# Nanobody design against a bacterial multi-ubiquitin domain-containing protein

Target sequence: MNQVDSQSAAAQQVPPAAKPDKHVVTVTVDGQAKEVARGNHLVSEFKASVGVPADYELDQVVDGEFKPLADDATLHIKGGEVFVSHVRRGGSS

Starting nanobody (VHH), numbered sequentially: QVQLQESGGGLVQAGGSLRLSCAVSGISVSTSRMYWYRQAPGKQRELVAIIFPNDFILYADSAKGRFTISRDNTKNTVYLQMDNLKPEDTAVYYCNAEGGGRSYWGQGTQVTVSS

The predicted pose of the binder on its target:
């Protein structure tokens, strides 16, 4: 009797304090979480900031569609966006 | 020499299933980004699914809930299980691997879904 685990209190974990003191949000790039500034980004600069090589193509995943982003386009980041990068056209040269 | 060889395509009735395989030599599927793409006649190639080395997986909306990407590191092979197939899934399916700044492609396998 009484190997009742006596209601462990493990469910009382308090989430970490969520006090963002910056306008930084999280996105996912190639399966990894990245922190980036909220707001507008030039795509070419965004790629550099998240570690995507300049000659890679970047797609945004939106509603299950992969939408290519031109390097000279403006990307609006609000948090939670998902991106994948690709080696351009599989080709060297 | 890196080689990717797709197999498992064929003709199937709507509602049916197929399992595609991509046998890889020359690089490890466990350390490469592995992709499935497809291209229907007259359309641009589209991404279907990705499996990353850390086992993160993404699906195109058209594949969610019906297709499953997986890999077997022992056989150095990546799979695409396709269920509840529809005529619009008719395409050549390509396996693609990215690693070390390089991209490698298979020759593709034809999937044809008849109604």
């Amino acid at each position: 009797m009484n190997q009742v685990d006596s209601q462990s209190a493990a469910a009382q974990q308090v989430p970490p304090a969520a006090k963002p003191d910056k306008h930084v949000v999280t996105v996912t790039v190639d399966g990894q979480a990245k922190e980036v500034a909220r707001g507008n980004h030039l795509v070419s600069e965004f790629k550099a900031s998240v570690g995507v090589p300049a000659d890679y193509e970047l797609d945004q995943v939106v509603d299950g569609e992969f939408k290519p982003l031109a390097d000279d386009a403006t990307l609006h980041i609000k948090g939670g966006e998902v991106f994948v990068s690709h080696v351009r056209r599989g080709g060297s040269s | 020499q890196v080689q990717l060889q797709e197999s498992g395509g064929g003709l199937v009735q709507a509602g049916g299933s197929l399992r595609l395989s991509c046998a890889v030599s020359g690089i490890s599927v466990s350390t490469s980004r592995m992709y499935w793409y497809r291209q229907a006649p007259g359309k641009q190639r589209e991404l279907v699914a990705i499996i990353f080395p850390n086992d993160f997986i993404l699906y195109a909306d058209s594949a969610k809930g019906r297709f499953t990407i997986s890999r077997d590191n022992t056989k150095n092979t990546v799979y695409l299980q396709m269920d509840n197939l529809k005529p619009e899934d008719t395409a050549v399916y390509y396996c693609n691997a990215e690693g070390g700044g390089r991209s490698y492609w298979g020759q593709g396998t034809q999937v044809t879904v008849s109604s």

All structures and binding outcomes here are computational predictions, and none has been measured.

## Position 33 and the surrounding loops

The first variant changes binder arginine 33 to lysine, in CDR1. The starting design has no dependable pose, so Arg33 has no assignable contacts. Predicted binding after the mutation is far stronger, and this variant becomes the incumbent, the design to beat. Lys33 forms a salt bridge with target Asp30 and hydrogen-bonds to the backbone of target Ser85. Its compact amine may fit where arginine's broader tip does not.

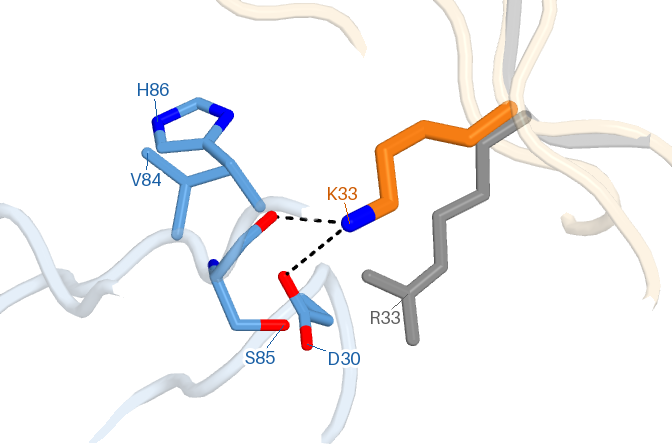
Arginine 33 (gray) to lysine (orange), with target Asp30, Val84, Ser85 and His86 (blue). Throughout, dashed lines are the polar contacts of just the one model drawn; some don't hold up in repeat predictions, and the text doesn't count them.

Next come asparagine 54 to valine (CDR2) and serine 103 to glycine (CDR3). Asn54 hydrogen-bonds to the backbone of target Gly31, while Ser103 has no steady contact. This pair in the binder: likely a poorer binder than the incumbent. Val54 rests against Gly31, Gly103 grazes target Val87, and binder Leu58 gains contact with target Val84. Valine's side chain cannot hydrogen-bond, a plausible cost, though neither mutation is isolated.

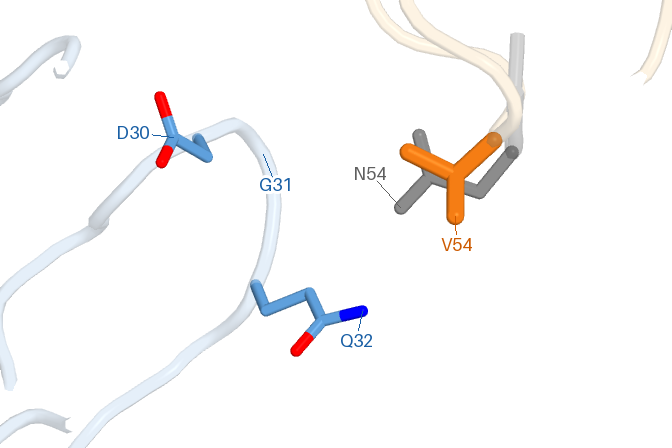
Asparagine 54 to valine, with target Asp30, Gly31 and Gln32.

Phenylalanine 56 to leucine (CDR2) is paired with glutamate 98 to proline (CDR3). Phe56 lies against target Thr28 and Gly31. Glu98 packs against target His86 and Val87 and hydrogen-bonds to the Val87 backbone. The predicted affinity trails the incumbent's by a wide margin. No reliable pose emerges, and losing either the flat ring or the polar side chain could be responsible.

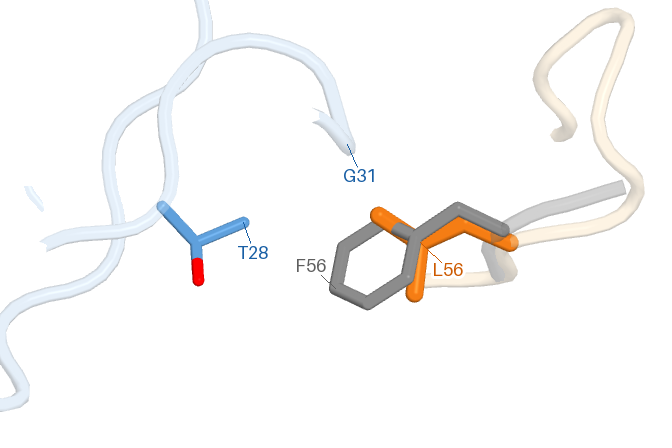
Phenylalanine 56 to leucine, with target Thr28 and Gly31.

Tyrosine 35 to serine (CDR1) comes with glycine 99 to phenylalanine (CDR3). Tyr35 hydrogen-bonds to the target's Ser85 backbone and to His86, which it also packs against. Gly99 has no steady contact. With both in place, the target is predicted to be engaged better, and this variant becomes the incumbent.

Neither new residue touches the target steadily. Binder Lys33 gains a hydrogen bond to His86 and loses its Asp30 salt bridge, while binder Ile50 leaves target Phe66. Removing the tyrosine may let Lys33 reach His86, but the credit cannot be divided between the mutations.

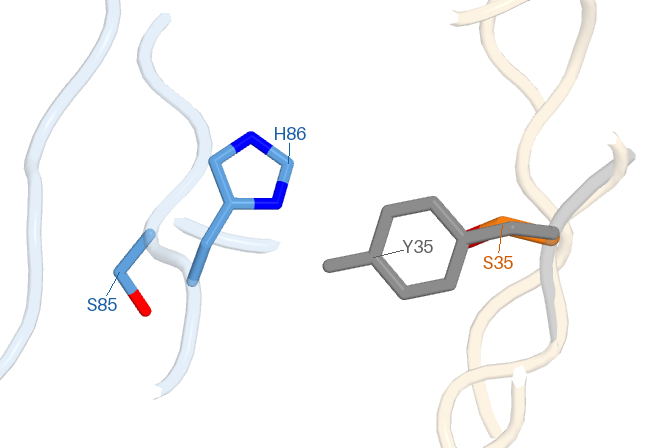
Tyrosine 35 to serine, with target Ser85 and His86.

## Side chains across the CDRs

Leucine 58 to tryptophan alters a CDR2 residue seated on target Phe66 and Val82. According to the prediction, the variant binds far worse than the incumbent. It finds no convincing pose, probably because this hydrophobic patch accommodates leucine but not a bulky double ring.

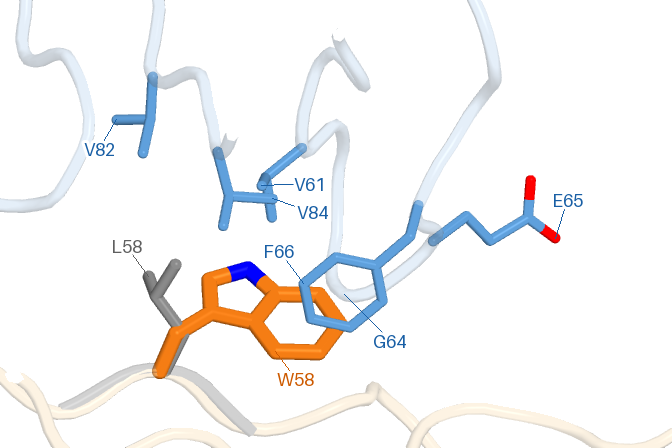
Leucine 58 to tryptophan, laid onto the earlier design's pose, with target Val61, Gly64, Glu65, Phe66, Val82 and Val84.

Threonine 31 to isoleucine changes a CDR1 residue with no steady target contact. Swapping it in is expected to leave the nanobody about as good a binder, and the incumbent stays. Ile31 also sits clear of the target, so its added hydrophobic surface apparently goes unused.

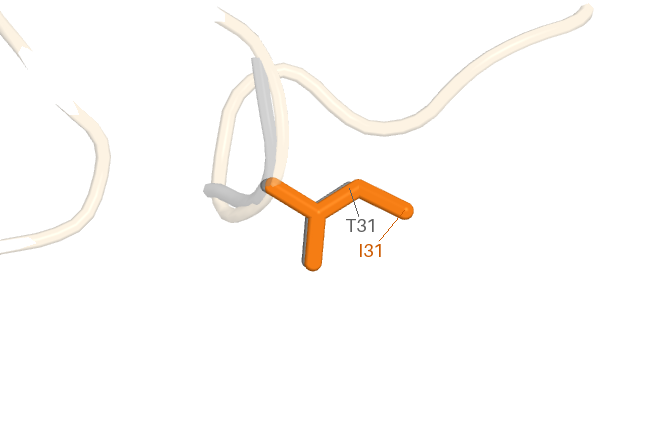
Threonine 31 to isoleucine, with no target residue close enough to draw.

Glutamate 98 to tryptophan replaces the binder's contact with target His86 and Val87. Computed binding after this mutation is much weaker. The pose becomes uncertain, suggesting that a large ring cannot substitute for glutamate's slender, hydrogen-bonding side chain.

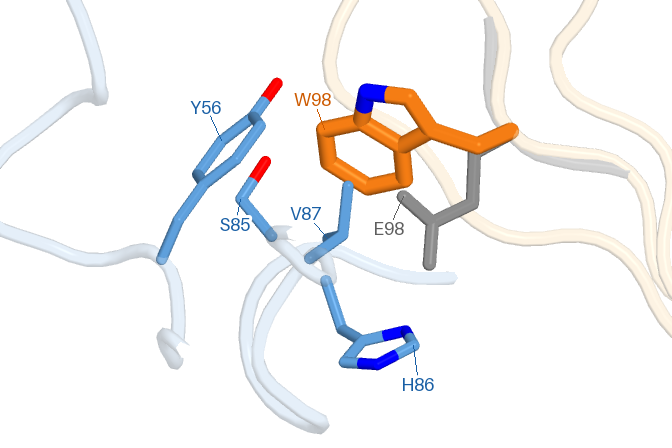
Glutamate 98 to tryptophan, laid onto the earlier design's pose, with target Tyr56, Ser85, His86 and Val87.

Phenylalanine 56 to threonine accompanies arginine 102 to histidine (CDR3). Phe56 covers target Thr28 and Gly31, whereas Arg102 only brushes target Val87 and Ser92. These mutations likely make a far poorer binder than the incumbent. No pose is dependable. The lost ring is the more obvious suspect, although His102 may contribute.

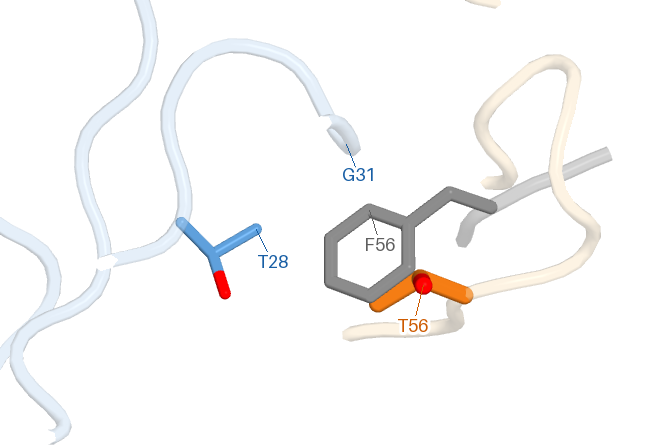
Phenylalanine 56 to threonine, with target Thr28 and Gly31.

Lysine 33 to glutamine changes the residue that hydrogen-bonds to the target's Ser85 backbone and His86. The modelled affinity conferred by glutamine falls far short of the incumbent's. Gln33 keeps the Ser85 bond but loses His86. Since the starting arginine also fares poorly, lysine's particular reach and charged tip seem to matter, beyond charge alone.

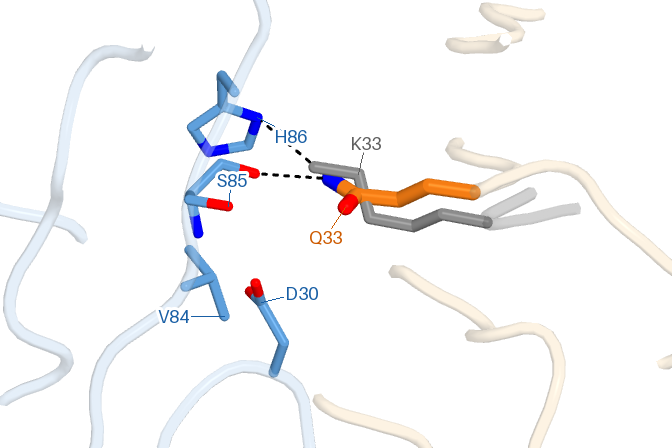
Lysine 33 to glutamine, with target Asp30, Val84, Ser85 and His86.

## CDR3 and the edge of CDR1

Glycine 101 to valine adds a side chain where CDR3 skims target Tyr56, Val87 and Gly91. With valine in place, predicted engagement is far worse than the incumbent's. Val101 still grazes Tyr56 and Val87, and the backbone of binder Gly100 gains a hydrogen bond to target Tyr56. These contacts do not explain the drop; the loop may need glycine's flexibility.

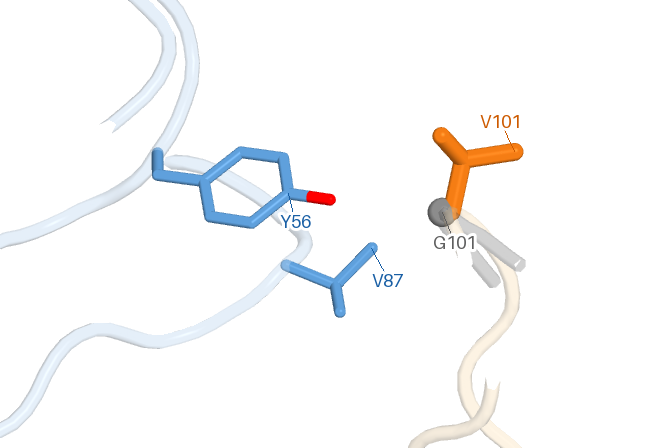
Glycine 101 to valine, with target Tyr56 and Val87.

Glutamate 98 to tyrosine puts a hydroxyl-bearing ring at the contact with target His86 and Val87. The prediction has this variant binding far worse than the incumbent. It has no settled pose, so a hydrogen-bonding group alone seems insufficient without glutamate's shape or charge.

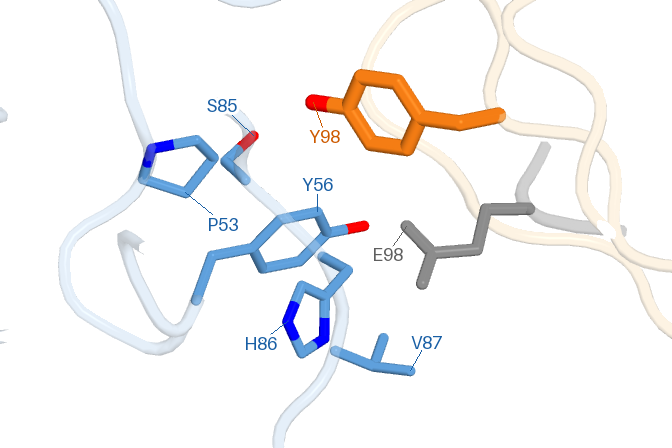
Glutamate 98 to tyrosine, with target Pro53, Tyr56, Ser85, His86 and Val87.

Glutamate 98 to proline returns, now with tyrosine 104 to phenylalanine (CDR3). Glu98 holds target His86 and Val87, while Tyr104 lightly touches target Ser93. Swapping in both is expected to leave a much weaker binder. Again no reliable pose forms. Proline removes the carboxylate and constrains the backbone, either of which could disrupt the contact.

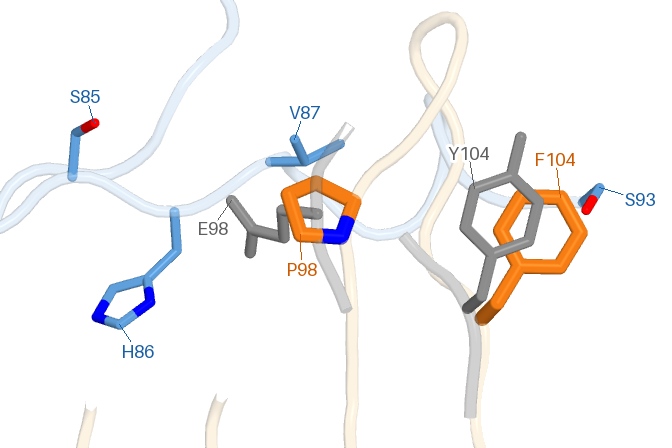
Glutamate 98 to proline and tyrosine 104 to phenylalanine, laid onto the earlier design's pose, with target Ser85, His86, Val87 and Ser93.

Tyrosine 104 to phenylalanine is then made alone, removing the hydroxyl from the residue beside target Ser93. Predicted binding is about the same, and the incumbent stays. Phe104 has no steady contact, so the Ser93 touch appears dispensable. This points to Pro98 as the cause of the preceding loss.

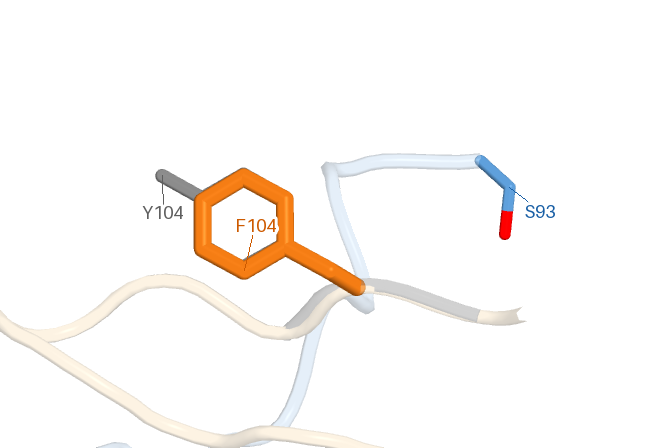
Tyrosine 104 to phenylalanine, with target Ser93.

Threonine 31 to glutamate introduces charge at a CDR1 position that makes no steady contact. The result is likely on par with the incumbent, which is retained. Like isoleucine, Glu31 stays off the target, consistent with a position outside the interface.

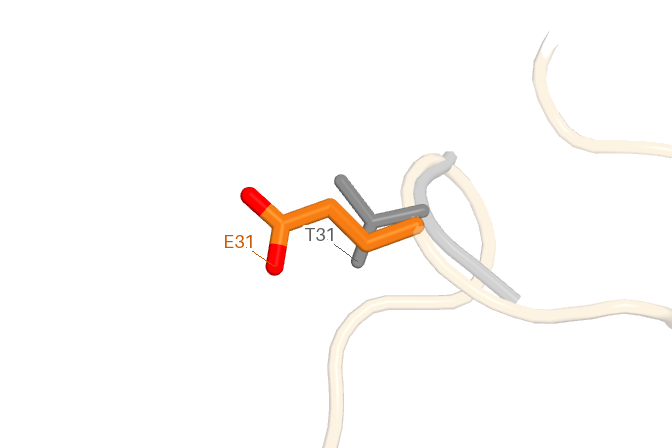
Threonine 31 to glutamate, with no target residue near enough to show.

## The CDR2 face

Asparagine 54 to glutamate is combined with leucine 58 to arginine. Asn54 bonds to the backbone of target Gly31, and Leu58 sits on target Phe66 and Val82. The computed affinity lags far behind the incumbent's. No convincing pose remains. Arginine may bring charge onto a hydrophobic patch, and glutamate lacks asparagine's side-chain hydrogen-bond donor, so either could be at fault.

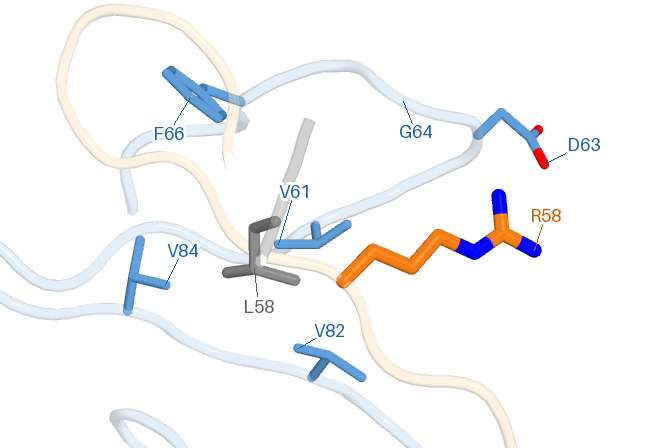
Leucine 58 to arginine, with target Val61, Asp63, Gly64, Phe66, Val82 and Val84.

Phenylalanine 52 to histidine changes a ring that spans target Asp30 and Val84. With histidine in place, the target is predicted to be engaged far less well than by the incumbent. His52 keeps Asp30 but loses Val84, suggesting that the smaller, more polar ring gives up important hydrophobic packing.

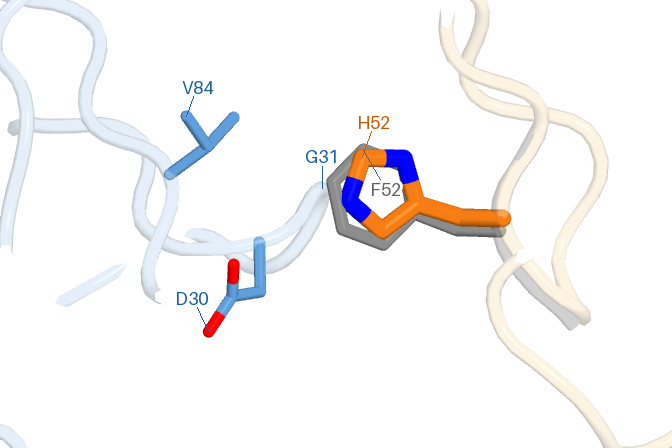
Phenylalanine 52 to histidine, with target Asp30, Gly31 and Val84.

Phenylalanine 56 to tyrosine comes with arginine 102 to phenylalanine. Phe56 rests on target Thr28 and Gly31, and Arg102 brushes target Val87 and Ser92. According to the prediction, this variant binds better, and it becomes the incumbent. Binder Tyr56 preserves the ring's packing, while Phe102 only grazes Val87. The contacts reveal no clear source for the gain, which could come from either mutation.

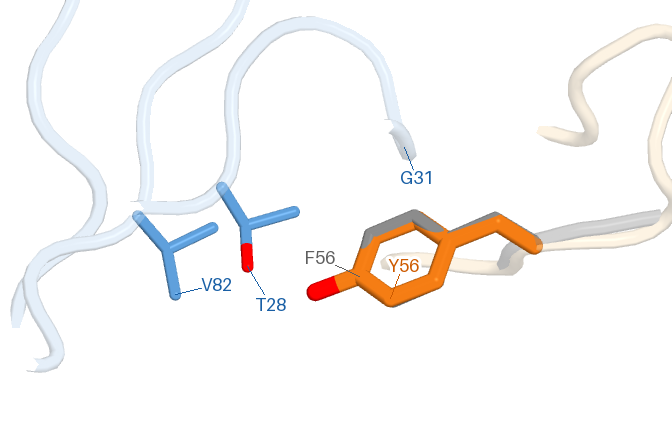
Phenylalanine 56 to tyrosine, with target Thr28, Gly31 and Val82.

Isoleucine 50 to arginine is paired with tyrosine 56 to tryptophan. Ile50 packs against target Val84, and binder Tyr56 against target Thr28 and Gly31. Swapping these in is predicted to leave a far weaker binder. No dependable pose survives. Charge beside Val84, an oversized ring at position 56, or both may be the reason.

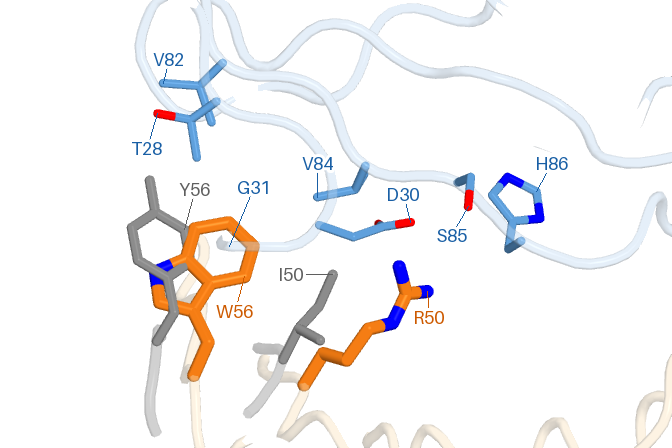
Tyrosine 56 to tryptophan and isoleucine 50 to arginine, with target Thr28, Asp30, Gly31, Val82, Val84, Ser85 and His86.

## The assembled interface

The best design carries Lys33, Ser35, Tyr56, Phe99 and Phe102. It has a confidently modelled interface and is predicted to bind far better than the starting nanobody.

Final sequence: QVQLQESGGGLVQAGGSLRLSCAVSGISVSTSKMSWYRQAPGKQRELVAIIFPNDYILYADSAKGRFTISRDNTKNTVYLQMDNLKPEDTAVYYCNAEFGGFSYWGQGTQVTVSS

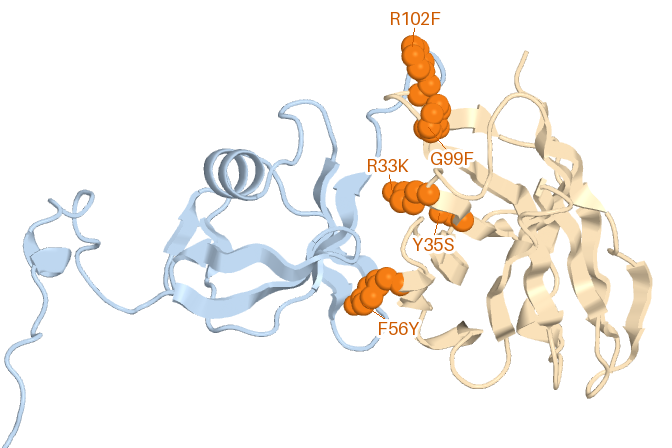
The final complex, with the target pale blue, the binder pale orange and side chains that differ from the start as orange spheres.

Along the target's Ser85 to Arg89 stretch, the predictions favor specific polar partners. Binder Lys33 hydrogen-bonds to the Ser85 backbone and His86. Binder Glu98 packs against His86 and Val87, bonds to the Val87 backbone and, in the final model, forms a salt bridge with Arg89. Binder Ser103 also rests on Val87.

On the target's hydrophobic strand surface, they favor nonpolar side chains of matching size: Leu58 on Phe66 and Val82, with Ile50 and Phe52 on Val84. From the binder's framework, Leu47 meets target Phe66 and Asp61 pairs backbone to backbone with target Gly64. Around target Thr28 and Gly31, the best models have a single aromatic ring at binder position 56 and the Asn54 hydrogen bond.

The predictions disfavor arginine or glutamine at binder position 33, aromatics or proline at 98, histidine at 52, tryptophan at 58 and valine at 101. Arginine at 50 or 58 is also suspect, though seen only in paired mutations. Positions 31 and 104 tolerate the substitutions tried, with no clear predicted gain.